# Mutating a nanobody against toxin RelG

The target is toxin RelG from Methanomicrobiales: MTYTVTYTARARRDLQNLPPEAARRIIRSVAGIRENPYRHVRKLAGFSRTPVYRLRVGQYRVVLTIEDERLLILVLEAGHRSSIYR

The starting nanobody, numbered sequentially along its chain: QVQLVESVGGLVQPGDSLRLSCAASGPTFSSYDMAWFRQVPGKEREFVSHISPGGSTNYADSVEGRFTISRDSAKRTVYLQMNTLAPEDTAAYYCAALLLLDPDDPGDLLISSWGQGTLVTVSS

Every structure and binding outcome described here is a computational prediction, not a measurement.

## 1. L101F

Our calculations indicate that L101F disfavors complex formation with RelG. In the starting design, L101 in CDR3 nestles against the target's Y7, R12 and I27. Phenylalanine is also hydrophobic, but the mutant has no reliable predicted position on the target, perhaps because a rigid ring fits this spot poorly. The starting design remains the running best.

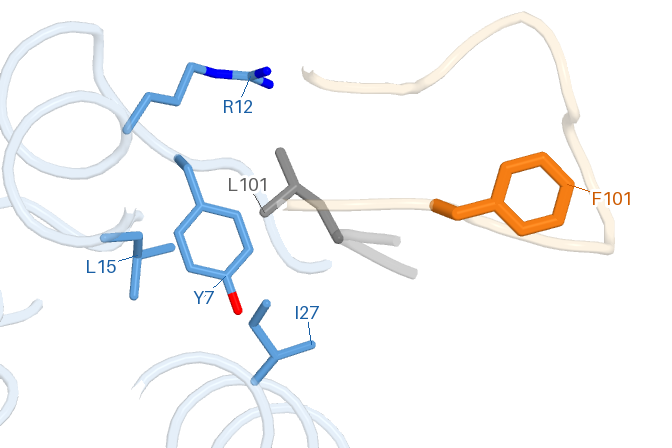
L101F overlaid on the earlier pose, with the old side chain gray, the new one orange and target residues Y7, R12, L15 and I27 blue. Dashes in these pictures mark polar contacts in a single prediction; the text follows the consensus of the predictions, so the two can differ.

## 2. L101W

After L101W, the binder is predicted to hold RelG far more loosely than the running best does. Leucine's contacts with target Y7, R12 and I27 give way to an uncertain docking. Tryptophan is larger than phenylalanine and fares worse, which suggests that room is limited here. L101 stays.

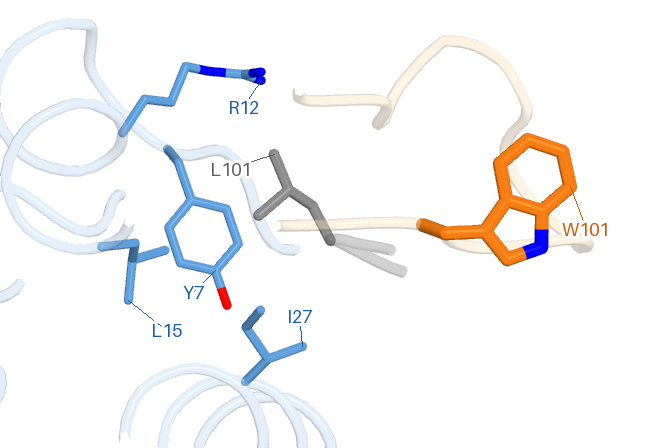
L101W overlaid on the earlier pose, beside target Y7, R12, L15 and I27.

## 3. D108W

On this prediction, D108W would make binding much weaker. D108 in CDR3 forms a salt bridge with the target's R12, and with tryptophan there is no dependable model of the complex. The mutation both removes a negative charge and adds bulk, and either could be responsible. We keep D108.

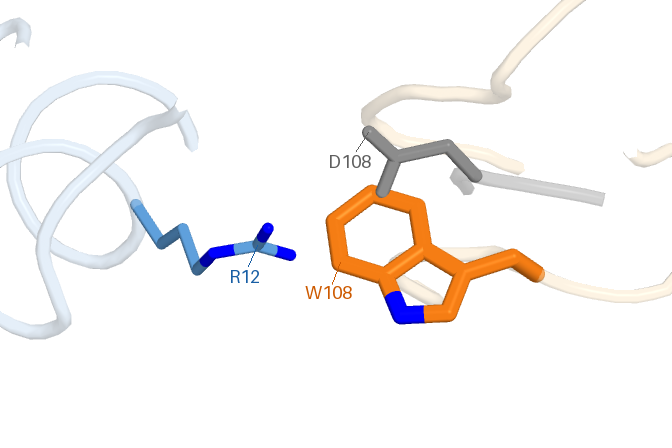
D108W overlaid on the earlier pose, next to target R12.

## 4. L99Y and D102E

Our calculations indicate that L99Y with D102E strongly disfavors complex formation. Both CDR3 residues start with only glancing contacts, L99 with target L15, P20, A23, R24 and I27, and D102 with target R34. The mutant cannot be placed with confidence. Tyrosine brings a hydroxyl to a largely nonpolar patch and glutamate moves a charge outward, but we cannot separate their effects. Neither is kept.

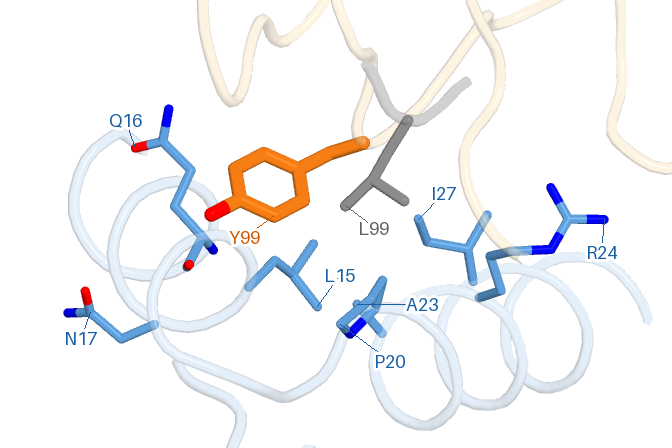
L99Y overlaid on the earlier pose, with target residues including L15, P20, A23, R24 and I27.

## 5. L99G and L101T

With L99G and L101T, the binder is expected to grip RelG far more loosely than the running best does. The two CDR3 leucines lie on either side of the target's I27, L99 lightly and L101 more closely. Glycine has no side chain and threonine is small and polar, so lost hydrophobic surface may explain why no convincing complex emerges. Both mutations are dropped.

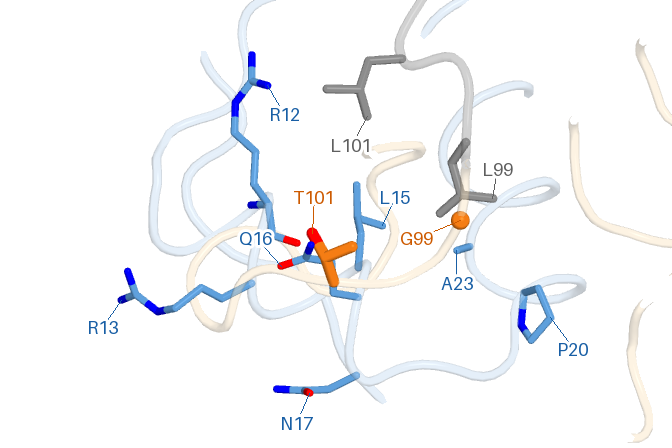
L99G and L101T overlaid on the earlier pose, near target R12, L15, Q16, P20 and A23.

## 6. L110W

The prediction is that L110W would weaken binding. L110 in CDR3 rests against target R12 and Q16, whose long side chains offer carbon atoms for a leucine to lean on. With tryptophan the docking becomes uncertain, possibly because the large ring crowds them. The starting design is still the running best.

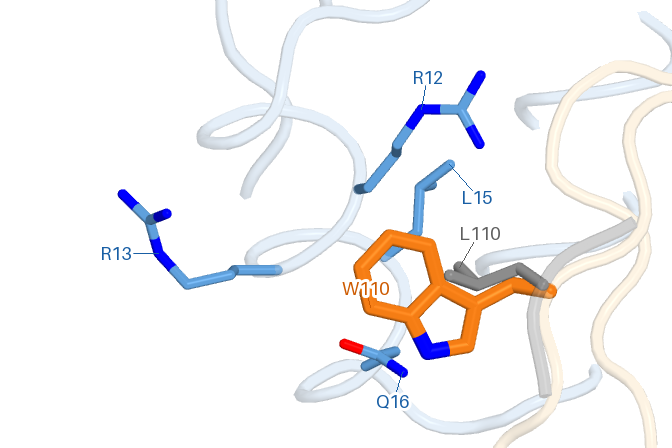
L110W overlaid on the earlier pose, beside target R12, R13, L15 and Q16.

## 7. L99F

Our calculations indicate that L99F favors complex formation. Where leucine only grazes the target, phenylalanine sits firmly against P20, A23, R24 and I27. The binder's P103 also gains a contact with target A31. The ring probably fills space that leucine leaves open, and it does so without tyrosine's polar hydroxyl. This mutant becomes the running best.

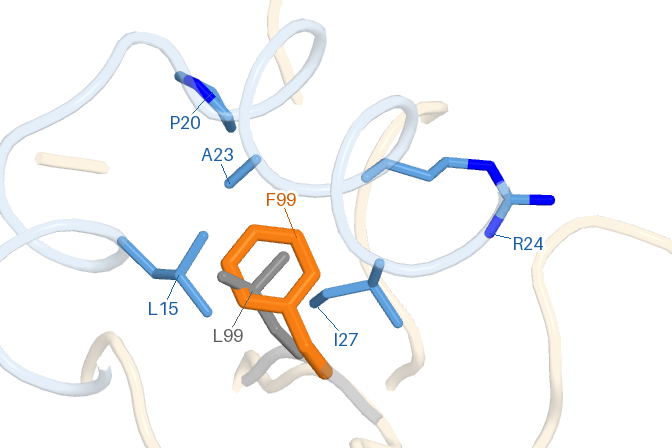
L99F with target L15, P20, A23, R24 and I27.

## 8. S31V

After S31V, the modelled binder holds on far more loosely than the running best does. S31 in CDR1 touches the target's P20. Valine keeps that contact, reaches target E21 and R24, and makes a backbone hydrogen bond to R24. The interface looks richer, so the contacts do not explain the result. The L99F design remains the running best.

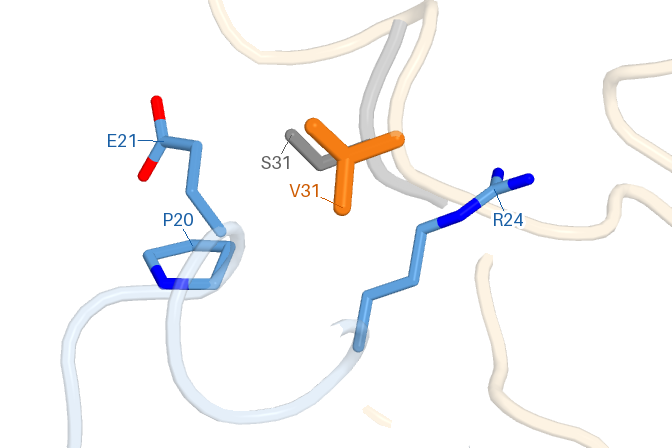
S31V with target P20, E21 and R24.

## 9. F99R and P103G

On this prediction, F99R with P103G would make binding much weaker. F99 covers target P20, A23, R24 and I27, while P103 lies against target A31 and R34. The mutant has no trustworthy placement. Arginine puts a positive charge near R24, and glycine gives up proline's rigidity and contact surface, so either could do harm. Both are discarded.

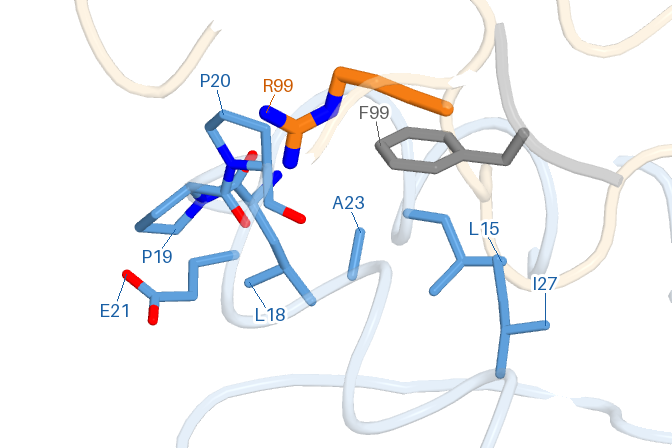
F99R overlaid on the earlier pose, near target L15, P20, E21, A23 and I27.

## 10. S31R and L100I

Our calculations indicate that S31R with L100I strongly disfavors complex formation. S31 contacts target P20, and L100 in CDR3 just brushes target I27. After the mutations, the binding arrangement is unresolved. Arginine might be repelled by the target's nearby R24, or isoleucine's branching close to the backbone might distort the loop. Neither goes forward.

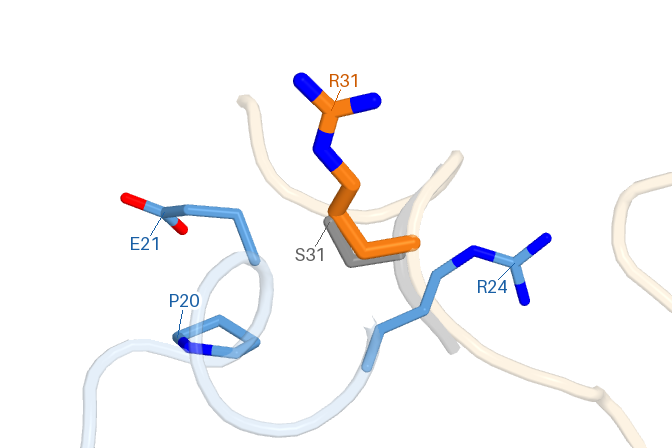
S31R with target P20, E21 and R24.

## 11. L109R and I111L

With L109R and I111L, the binder is predicted to hold RelG far more loosely than the running best does. In CDR3, L109 skims target R12 and I111 makes a backbone hydrogen bond to target Q16. No reliable complex is found for the mutant. A new positive charge near R12 is a plausible cause, though this pair alone cannot show it. The running best is unchanged.

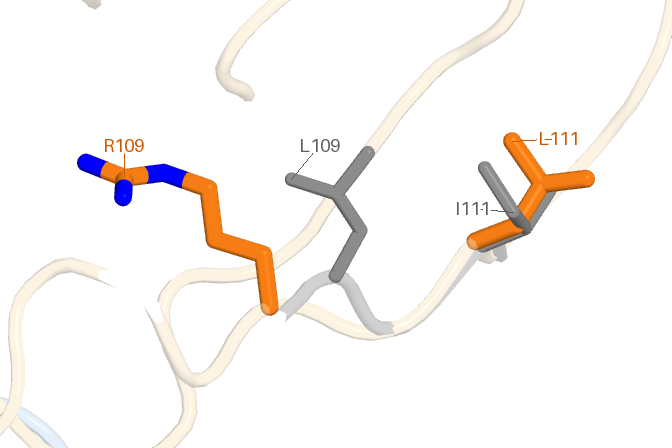
L109R and I111L overlaid on the earlier pose, with no target residue close enough to draw.

## 12. S31V and P53Y

The prediction is that S31V with P53Y would strengthen binding. V31 again touches target P20, E21 and R24, with a backbone hydrogen bond to R24. In CDR2, Y53 keeps proline's contact with R24 and reaches farther to hydrogen bond with target R28. The binder's L110 loses its contact with target R12.

This mutant differs from mutant 8 only by P53Y, so tyrosine makes the difference when V31 is present, perhaps through that added hydrogen bond. Whether Y53 needs V31 is untested. Both mutations join L99F in the new running best.

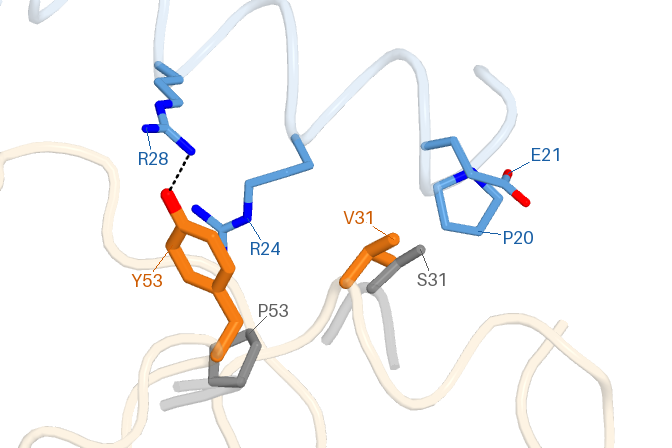
S31V and P53Y with target P20, E21, R24 and R28.

## 13. D108G

Our calculations indicate that D108G strongly disfavors complex formation. The salt bridge from D108 to target R12 is no longer possible, and the mutant's position becomes uncertain. Tiny glycine and bulky tryptophan both fare badly here, which points to the missing carboxylate as the shared problem. D108 stays.

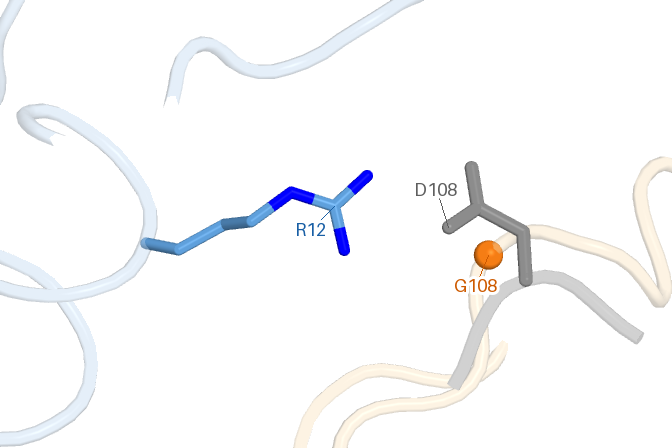
D108G overlaid on the earlier pose, next to target R12.

## 14. I111L

After I111L, the binder is expected to hold on about as tightly as the running best does. The hydrogen bond to target Q16 survives, as it uses the binder's backbone. Elsewhere, L110 regains target R12 while P103 loses target A31. This tolerance casts suspicion on L109R in mutant 11, although the parent design differs. I111L is not adopted.

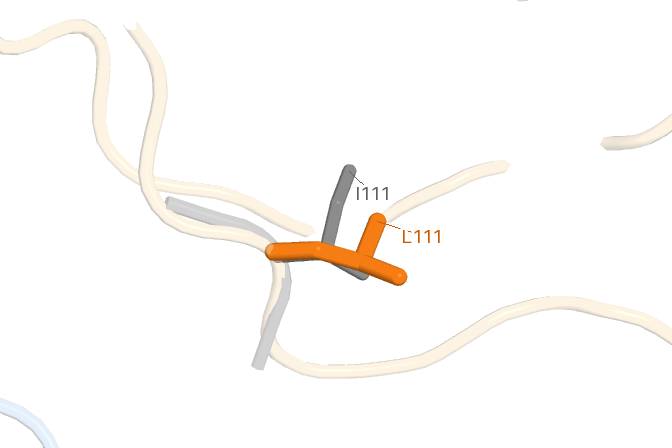
I111L, with no target residue close enough to draw.

## 15. P103Q

On this prediction, P103Q would make binding much weaker. P103 rests on target A31, whereas Q103 meets target A45 with the binder docked differently. Proline restricts the backbone and may help hold CDR3 in a shape that suits the original site, which a flexible, polar glutamine would not do. We keep P103.

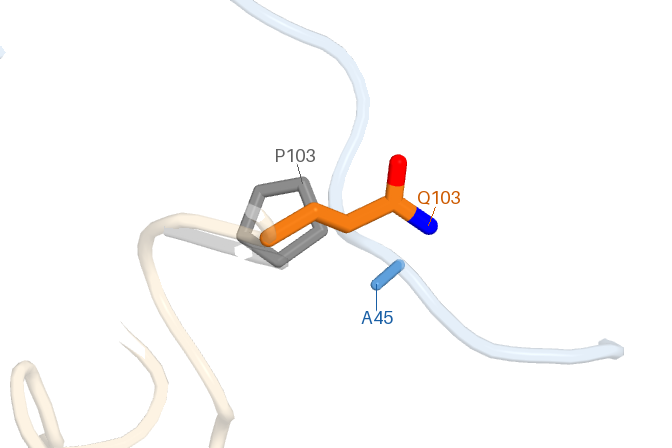
P103Q near target A45, with the old binder overlaid on the new pose.

## 16. Y32F and F99V

Our calculations indicate that Y32F with F99V strongly disfavors complex formation. Y32 in CDR1 leans on target P20, and F99 spans P20, A23, R24 and I27. The mutant yields no credible docking. Valine is probably too short to cover that patch, but the loss of Y32's hydroxyl may also matter. Both mutations are set aside.

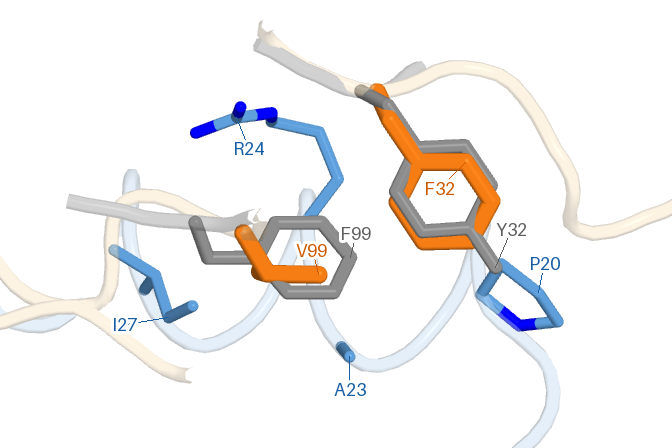
Y32F and F99V overlaid on the earlier pose, beside target P20, A23, R24 and I27.

## 17. T28Y and D102F

With T28Y and D102F, the predicted grip on RelG is far looser than that of the running best. T28 in CDR1 contacts target P20, while D102 now lies at the fringe of the target's strand residues T4 and V5. The mutant cannot be positioned reliably. Either aromatic ring might crowd the edge of the interface, and D102F also removes a charge. Neither is retained.

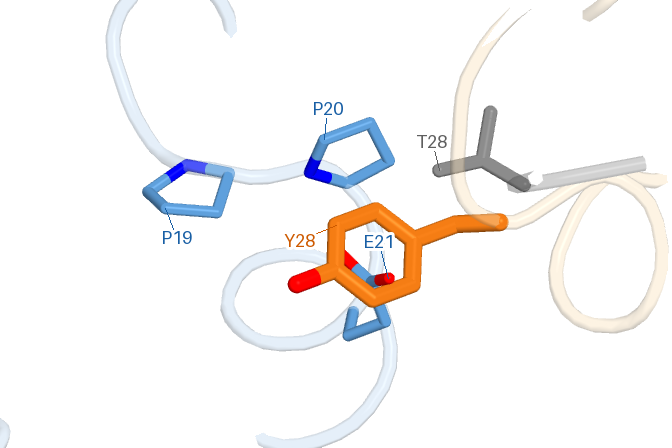
T28Y overlaid on the earlier pose, near target P19, P20 and E21.

## 18. D33Q

The prediction is that D33Q would greatly weaken binding. D33 in CDR1 forms a salt bridge with target R24. Neutral glutamine instead hydrogen bonds to the backbone of target A45, in a different binding orientation. The charge pair likely helps anchor the binder at its original site, and D33 stays.

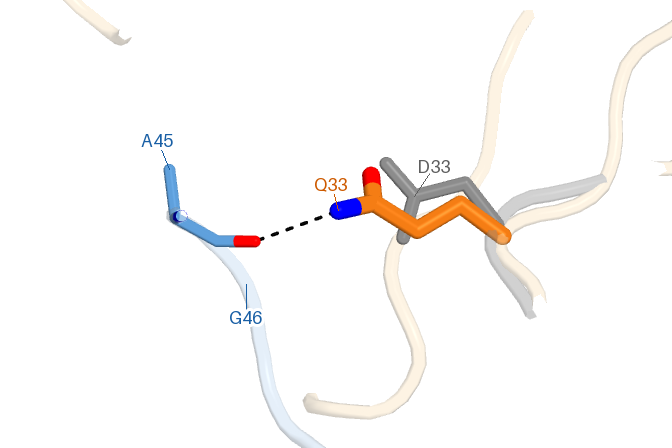
D33Q near target A45 and G46, with the old binder overlaid on the new pose.

## What RelG wants from a binder

The best design overall is mutant 12, carrying S31V, P53Y and L99F. Its predicted binding is far better than the starting design's, though the modelled interface is only moderately confident.

Its sequence is: QVQLVESVGGLVQPGDSLRLSCAASGPTFSVYDMAWFRQVPGKEREFVSHISYGGSTNYADSVEGRFTISRDSAKRTVYLQMNTLAPEDTAAYYCAALFLLDPDDPGDLLISSWGQGTLVTVSS

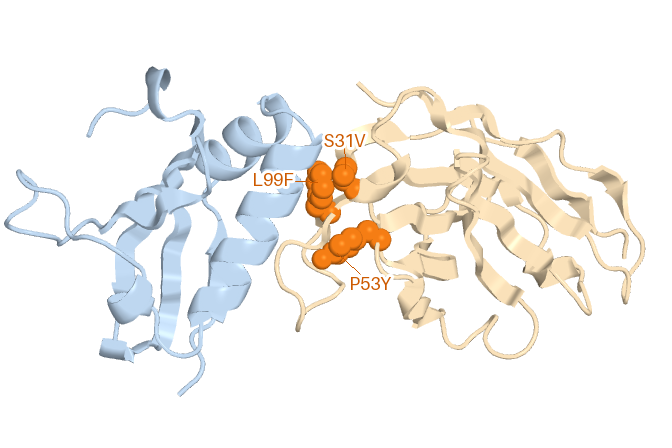
The final complex, with RelG pale blue, the binder pale orange and the side chains that differ from the start as orange spheres.

The predictions favor a binder that covers the nonpolar parts of this mostly helical site and meets its arginines with acids. Binder D33 pairs with target R24 and D108 with R12, and every replacement tried at either is strongly disfavored. D104 pairs with target R34 but is never mutated.

For the hydrophobic contacts, the models prefer phenylalanine at binder position 99, over target P20, A23, R24 and I27. They prefer leucine at 101, against Y7, R12 and I27, and at 110, against L15 and Q16. Proline suits 103, beside target A31.

Tyrosine at binder position 53 reaches target R28 and is favored together with V31, which joins T28 and Y32 around target P20. Position 111 bonds to target Q16 through its backbone and accepts isoleucine or leucine.

The predictions argue against aromatic rings at 101, tryptophan at 110, glutamine at 103, loss of the acids at 33 or 108, and S31V without P53Y. Arginines near the target's own arginines and small residues at 99 also look unfavorable, although that evidence comes only from double mutants.